# Mutating a minibinder against a PIN family toxin

The target is a putative PIN family toxin component of a toxin-antitoxin system from Alphaproteobacteria.

Target sequence: MLSLRKIRMKVVIDTNIFVGALQSYDGINRKILQCCFEGDIDPLMGDALYYEYESLLHRDYLFERSLFHAFEREDFLNDFLSLCQWVRVHYRWRPNLPDEGDNHIIELALAGGANKILTWNKKDFRGGDLTMRSLEILTPEDYLRKYSTGRV

Starting binder sequence: MTEEERKKFEEFLKFLKEKQKEKGREFNYEEKYNVASDFEEAIGLKDPKLIRFFLRLKKSFEELANQ

The two are predicted to dock like this:
Amino acid sequence: MLSLRKIRMKVVIDTNIFVGALQSYDGINRKILQCCFEGDIDPLMGDALYYEYESLLHRDYLFERSLFHAFEREDFLNDFLSLCQWVRVHYRWRPNLPDEGDNHIIELALAGGANKILTWNKKDFRGGDLTMRSLEILTPEDYLRKYSTGRV
Amino acid sequence: MTEEERKKFEEFLKFLKEKQKEKGREFNYEEKYNVASDFEEAIGLKDPKLIRFFLRLKKSFEELANQ
Repeated sequence: MLSLRKIRMKVVIDTNIFVGALQSYDGINRKILQCCFEGDIDPLMGDALYYEYESLLHRDYLFERSLFHAFEREDFLNDFLSLCQWVRVHYRWRPNLPDEGDNHIIELALAGGANKILTWNKKDFRGGDLTMRSLEILTPEDYLRKYSTGRV
Repeated sequence: MTEEERKKFEEFLKFLKEKQKEKGREFNYEEKYNVASDFEEAIGLKDPKLIRFFLRLKKSFEELANQ
């Protein structure tokens, strides 16, 4: 068989990108999520990251200027989660999840075999062990510049 | 609650009851959290809507455990 399959990129998407996509109708964060819905990105999800997503979506002050009502934000989350590949990591009792540190995002990426983590906070992923794992840490801008069209 | 969620929840309750019978006592909320995770693994849960349902249930157990 000689058909070229489109290589789908397994990616962990940090919560600030998802939240940002719900704060602004038209922007870079939305473009990243559109790549997910179009099948260019296979987003991973795990228990700890899910709890972080849900926690932030319930902080109404983050969405005061959003065009989305709370019900619509829940529907959008459901649609996104339906795209995700679920990875069973951190699924046992963990009394102190989620709005701190990025270990659960790194562990999800490694357990799920992701090549990339997308985040606006690259400095939070400064640990040396990431360089040995071929795990690329990108902002949404970095990703779109490097992988979106790729032509002169 | 969807009908599918209700059916899976009833299956979970039976699983929990059996585990408590084996232990000889009722479980606290931390133990119920872990039994829910064991149930998800035992049935090979893959449906994202059901996974989300059980994550919310486990969050409720966590909140109750921290009272």

All structures and binding effects here are computed rather than measured, and may be mistaken.

## Trial 1: glutamate 30 to leucine, lysine 59 to leucine

Which is predicted to bind more tightly, this variant or the starting design?

Result: The starting design, by far. Its Glu30 lies against target Trp93 and its Lys59 against target Tyr51. With both leucines, no reliable binding arrangement emerges. Branched side chains may reach these rings less well than long, flexible ones, though either mutation could be responsible.

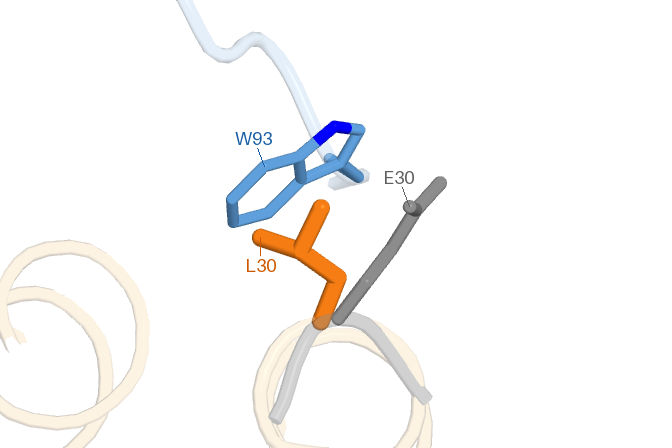
Glutamate 30 to leucine, overlaid on the earlier pose near target Trp93, with the old side chain gray, the new one orange and target residues blue. The close-ups each come from a single predicted structure, whose polar contacts are dashed; the text follows the consensus of the predictions, so the two can differ.

## Trial 2: serine 37 to aspartate

Should I expect Asp37 to boost binding?

Result: No, expect a decline. Binder Ser37 hydrogen-bonds to the backbone of target Tyr91, whereas the variant's placement is uncertain. Giving up that hydroxyl with no compensating change may be the cost.

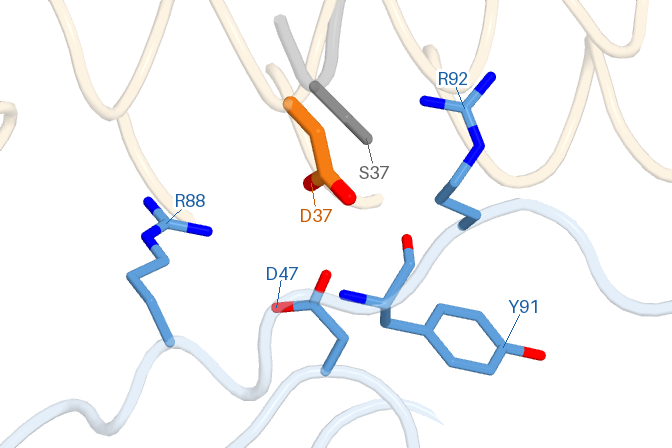
Serine 37 to aspartate, with target Asp47, Arg88, Tyr91 and Arg92.

## Trial 3: serine 37 to aspartate, leucine 55 to methionine, glutamate 62 to isoleucine

Does this variant gain or lose affinity compared with the running best?

Result: It gains predicted affinity and becomes the running best. The binder shifts, and its Asp37 forms a salt bridge with target Arg88 in place of the Tyr91 bond, despite sitting near the target's negative Asp47. Binder Met55 keeps leucine's contacts with target Asp47, Tyr50 and Tyr51, but not Trp86. Binder position 62 moves from target Trp93 to Pro95 and Leu97, nonpolar partners that suit isoleucine. Among other gains, binder Tyr33 now hydrogen-bonds to target Asp47.

Since Asp37 alone fares worse, its effect seems to depend on the accompanying mutations.

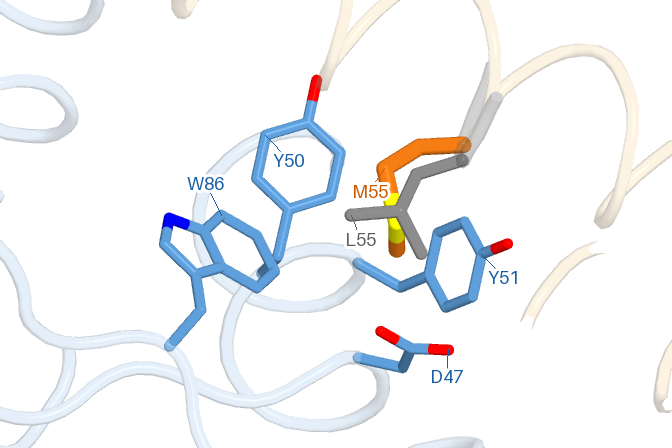
Leucine 55 to methionine, with target Asp47, Tyr50, Tyr51 and Trp86.

## Trial 4: asparagine 34 to glutamine, lysine 58 to tryptophan

Is this pair affinity-enhancing, affinity-reducing or affinity-neutral?

Result: Strongly affinity-reducing, as modelled. In the running best, binder Asn34 rests against target Arg92, and binder Lys58 forms a salt bridge with target Asp47. The variant has no convincing fit. A bulky, neutral tryptophan cannot keep that bridge, a plausible cause, though Gln34 may contribute.

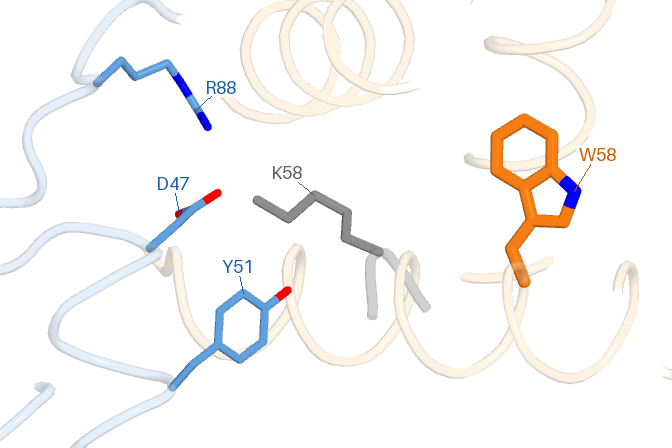
Lysine 58 to tryptophan, overlaid on the earlier pose with target Asp47, Tyr51 and Arg88.

## Trial 5: valine 35 to alanine, alanine 36 to valine

Would I regret ordering this swap, binding-wise?

Result: No, predicted binding improves, and both mutations carry forward. Neither position makes lasting contact with the target, before or after. Elsewhere, target Arg88 gains packing from binder Asp37 and a salt bridge from Asp38, loses its bridge to Glu40, and is no longer near the positive Lys58. Binder Ile62 trades target Leu97 for Trp93. The swap may act indirectly, by adjusting how the binder's helices sit.

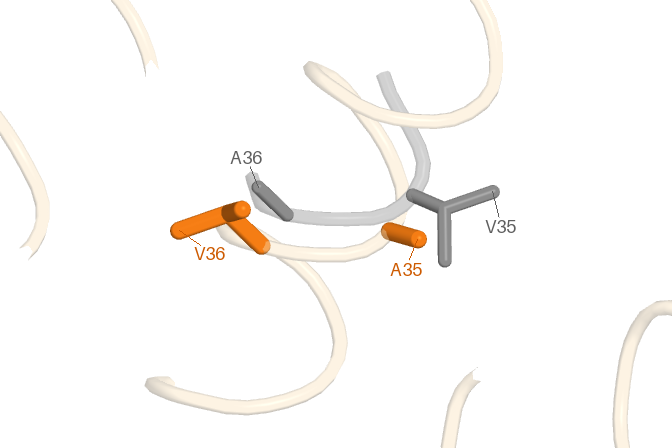
Valine 35 to alanine and alanine 36 to valine, with no target residue close enough to draw.

## Trial 6: glutamate 40 to isoleucine, methionine 55 to glutamate, isoleucine 62 to valine

For my report, what is the expected effect of these mutations?

Result: They are expected to diminish binding greatly. Binder Glu40 has no regular partner, but Met55 nestles among target Asp47, Tyr50, Tyr51 and Trp86, and binder Ile62 touches target Trp93. The variant cannot be placed reliably. A negative charge among aromatic rings and beside Asp47 is the likeliest problem, although it is not tested alone.

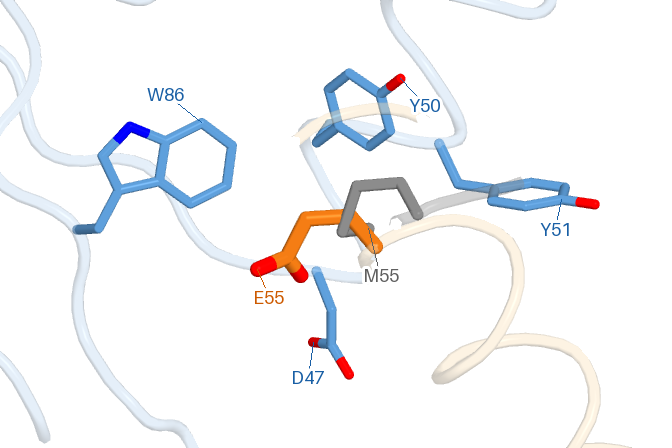
Methionine 55 to glutamate, with target Asp47, Tyr50, Tyr51 and Trp86.

## Trial 7: isoleucine 51 to tryptophan, phenylalanine 61 to aspartate

Which should bind more tightly, this variant or the running best?

Result: The running best, by a wide predicted margin. Its Ile51 sits against target Trp86, while its Phe61 only grazes target Trp93. The variant finds no clear docking position. Tryptophan may crowd Trp86, or aspartate may disturb the binder's own packing.

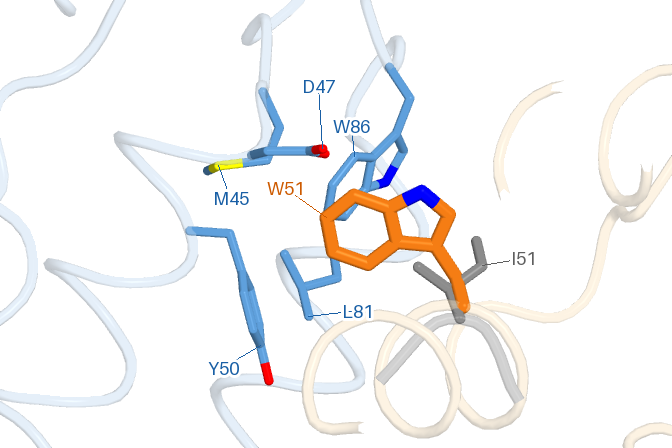
Isoleucine 51 to tryptophan, overlaid on the earlier pose with target residues including Tyr50, Leu81 and Trp86.

## Trial 8: lysine 49 to isoleucine, lysine 58 to leucine, phenylalanine 61 to glutamate

Should I expect this combination to boost binding?

Result: No, expect a steep decline. Binder Lys49 and Phe61 merely brush target Asn78 and Trp93, respectively, while binder Lys58 pairs with target Asp47. No dependable complex emerges after the mutations. As in trial 4, removing the charge at 58 is a suspect, but the other changes may matter too.

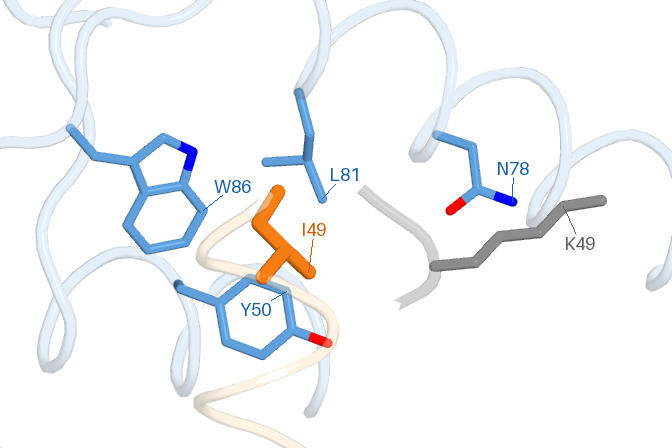
Lysine 49 to isoleucine, overlaid on the earlier pose with target Tyr50, Asn78, Leu81 and Trp86.

## Trial 9: aspartate 37 to leucine, aspartate 38 to glutamate, glutamate 41 to lysine

Does this variant gain or lose affinity?

Result: It loses a great deal of predicted affinity. All three original binder residues form salt bridges with target Arg88, and the variant's position is unresolved. Removing one negative charge and reversing another probably spoils this acidic cluster.

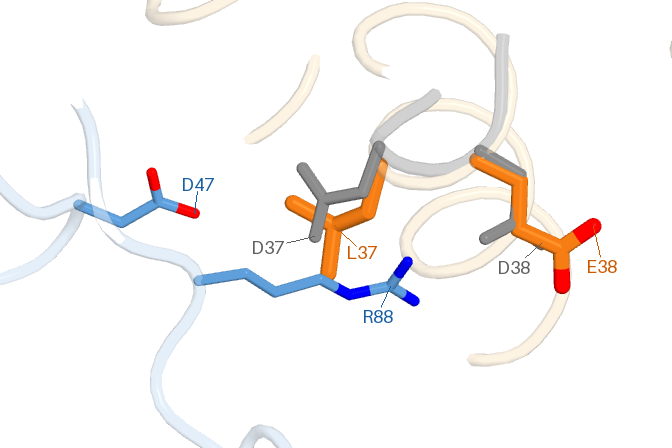
Aspartate 37 to leucine and aspartate 38 to glutamate, overlaid on the earlier pose with target Asp47 and Arg88.

## Trial 10: isoleucine 43 to valine, serine 60 to arginine

How would you categorise this pair: affinity-enhancing, affinity-reducing or affinity-neutral?

Result: Sharply affinity-reducing, by prediction. Neither position holds a target contact in either design, and the only difference is a new touch between binder Pro48 and target Ser82. The contacts do not explain the loss.

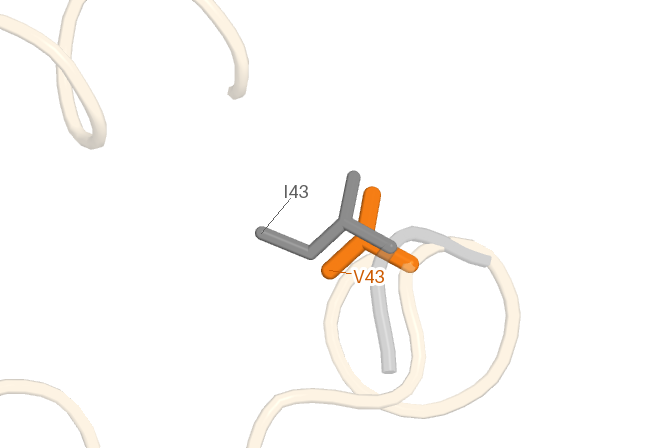
Isoleucine 43 to valine, with no target residue near enough to show.

## Trial 11: aspartate 37 to glutamate

Is Glu37 something I'd regret ordering?

Result: Probably; predicted binding gets much worse. Binder Asp37 lies against target Arg88 and pairs with its charge, close to target Asp47. Glutamate keeps the charge, yet the variant has no trustworthy placement. This single mutation suggests that length matters here, with little tolerance for an extra methylene group.

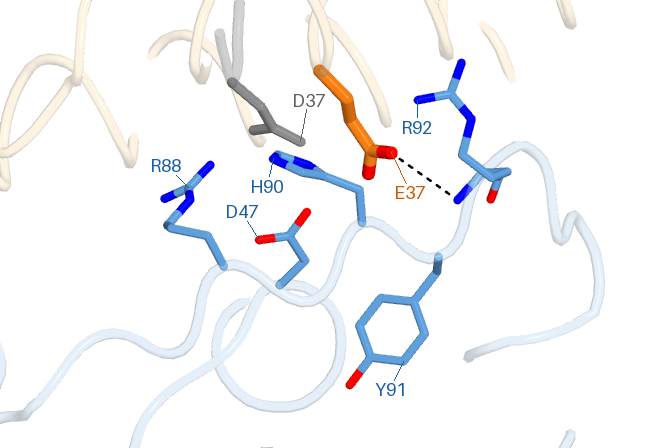
Aspartate 37 to glutamate, with target Asp47, Arg88, His90, Tyr91 and Arg92.

## Trial 12: isoleucine 51 to lysine, arginine 52 to methionine

Briefly, if you would, what is this pair's expected effect?

Result: It is expected to weaken binding severely. Binder Ile51 contacts target Trp86. Binder Arg52 hydrogen-bonds to target Tyr50 and Asn78, lies along Tyr50, Leu77 and Leu81, and forms a salt bridge with Glu74. The variant lacks a well-defined fit. Methionine cannot supply arginine's polar bonds, and lysine brings charge to a nonpolar contact, so both may hurt.

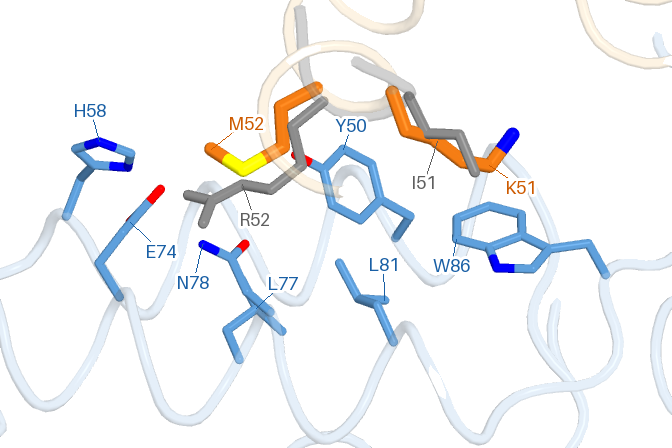
Arginine 52 to methionine and isoleucine 51 to lysine, with target residues including Tyr50, Glu74, Asn78 and Trp86.

## Trial 13: tyrosine 29 to isoleucine, aspartate 38 to alanine

Which is predicted to bind more tightly, this variant or the running best?

Result: Neither; they look about equivalent, and the running best stays. Binder Ile29 leans on target Trp93 as tyrosine does. Binder Ala38 gives up the salt bridge to target Arg88, and binder Ile62 loses touch with Trp93. That bridge appears dispensable, perhaps because binder Asp37 and Glu41 still engage the arginine.

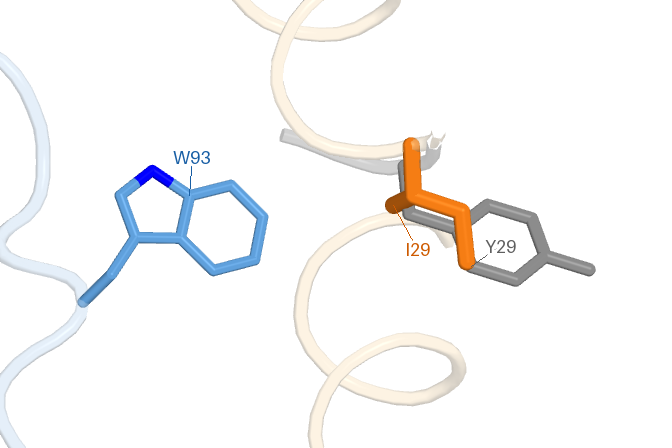
Tyrosine 29 to isoleucine, with target Trp93.

## Trial 14: tyrosine 29 to leucine, arginine 52 to tyrosine

Should I expect these mutations to boost binding?

Result: No, expect a large drop. Binder Tyr29 touches target Trp93, and binder Arg52 links target Tyr50, Glu74 and Asn78. The variant settles into no reliable arrangement. Position 29 accepts a similar side chain in trial 13, so suspicion falls mainly on losing arginine's charge and hydrogen bonds.

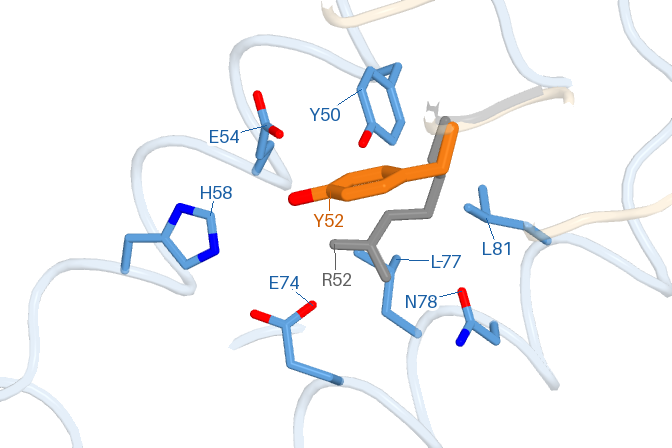
Arginine 52 to tyrosine, overlaid on the earlier pose with target residues including Tyr50, Glu74 and Asn78.

## Trial 15: isoleucine 51 to leucine, methionine 55 to leucine, isoleucine 62 to phenylalanine

Does the binder gain or lose affinity with these mutations?

Result: Its predicted affinity falls heavily. Binder Leu51 and Leu55 keep their predecessors' contacts, and Phe62 reaches target Pro95 and Leu97 as well as Trp93. On the neighbouring binder helix, however, Tyr33 loses its hydrogen bond to target Asp47, and Asp38 and Glu41 lose their bridges to target Arg88. Binder Asp38 and Asn34 engage target Arg92 instead, with Asn34 also bonding to the Trp93 backbone. Even conservative nonpolar mutations may thus disturb polar contacts elsewhere.

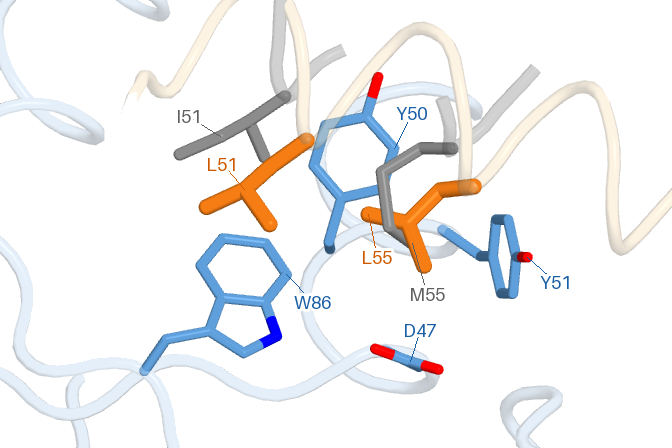
Methionine 55 to leucine and isoleucine 51 to leucine, with target Asp47, Tyr50, Tyr51 and Trp86.

## Trial 16: glutamate 40 to histidine

Is His40 affinity-enhancing, affinity-reducing or affinity-neutral?

Result: Affinity-enhancing, as computed, and it joins the running best. Neither side chain contacts the target consistently, so the contacts offer no explanation. One possibility is reduced repulsion within an acidic stretch of the binder.

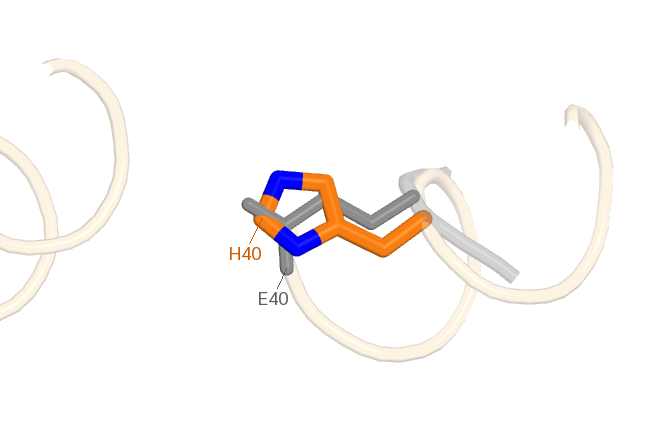
Glutamate 40 to histidine, with no target residue close enough to draw.

## Trial 17: methionine 55 to isoleucine, lysine 58 to glutamate

Would I regret ordering this pair, binding-wise?

Result: Probably; predicted binding is far worse. Binder Met55 occupies the patch formed by target Asp47, Tyr50, Tyr51 and Trp86, and binder Lys58 bridges to Asp47. The variant's docking is uncertain. Glutamate would likely repel Asp47, and branched isoleucine may fit the patch poorly.

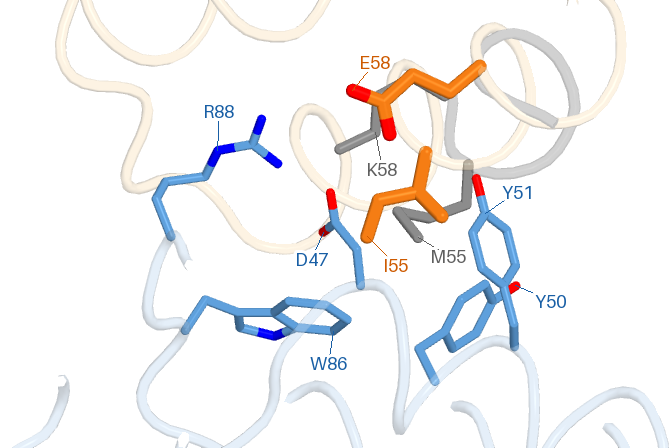
Methionine 55 to isoleucine and lysine 58 to glutamate, with target Asp47, Tyr50, Tyr51, Trp86 and Arg88.

## Which design is best overall?

The trial 16 design is best, with a confidently modelled interface and far better predicted binding than the start. It carries Asp37, Met55 and Ile62 from trial 3, Ala35 and Val36 from trial 5, and His40.

Final binder sequence: MTEEERKKFEEFLKFLKEKQKEKGREFNYEEKYNAVDDFHEAIGLKDPKLIRFFMRLKKSFIELANQ

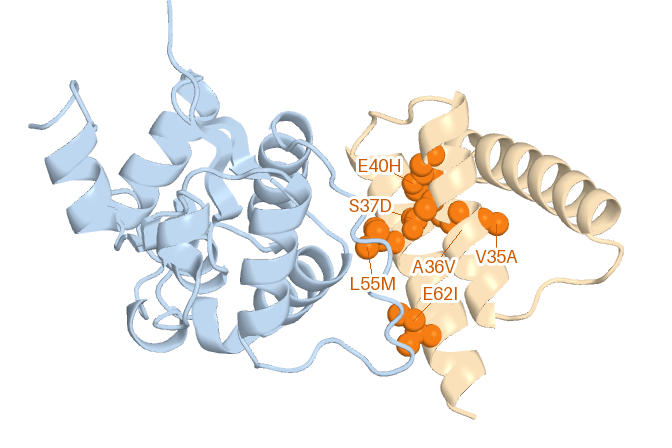
The final complex, with the target pale blue, the binder pale orange and side chains that differ from the start as orange spheres.

## What does this target want from a binder?

The predictions favor a nonpolar centre bordered by matched charges. On the binder's third helix, Ile51 meets target Trp86, flexible Met55 lies among target Tyr50, Tyr51 and Trp86, and Ile62 covers target Trp93 through Pro95. Binder Arg52 and Lys58 supply positive charges for target Glu74 and Asp47, while the long side chain of binder Lys59 rests on target Tyr51 and Leu97.

On the second helix, they favor a short acid at 37 and another acid at 41 facing target Arg88, with binder Asp38 apparently optional. Binder Glu30 and Tyr33 rest on target Trp93, and Tyr33 also hydrogen-bonds to target Asp47. Binder positions without direct contacts matter too, as the gains from the 35/36 swap and His40 suggest.

The predictions disfavor lengthening binder Asp37, replacing Arg52 or Lys58, putting charge at 51, 55 or 61, and adding large rings at 51 or 62. Only the first of these is isolated by a single mutation; the rest are inferred from combinations.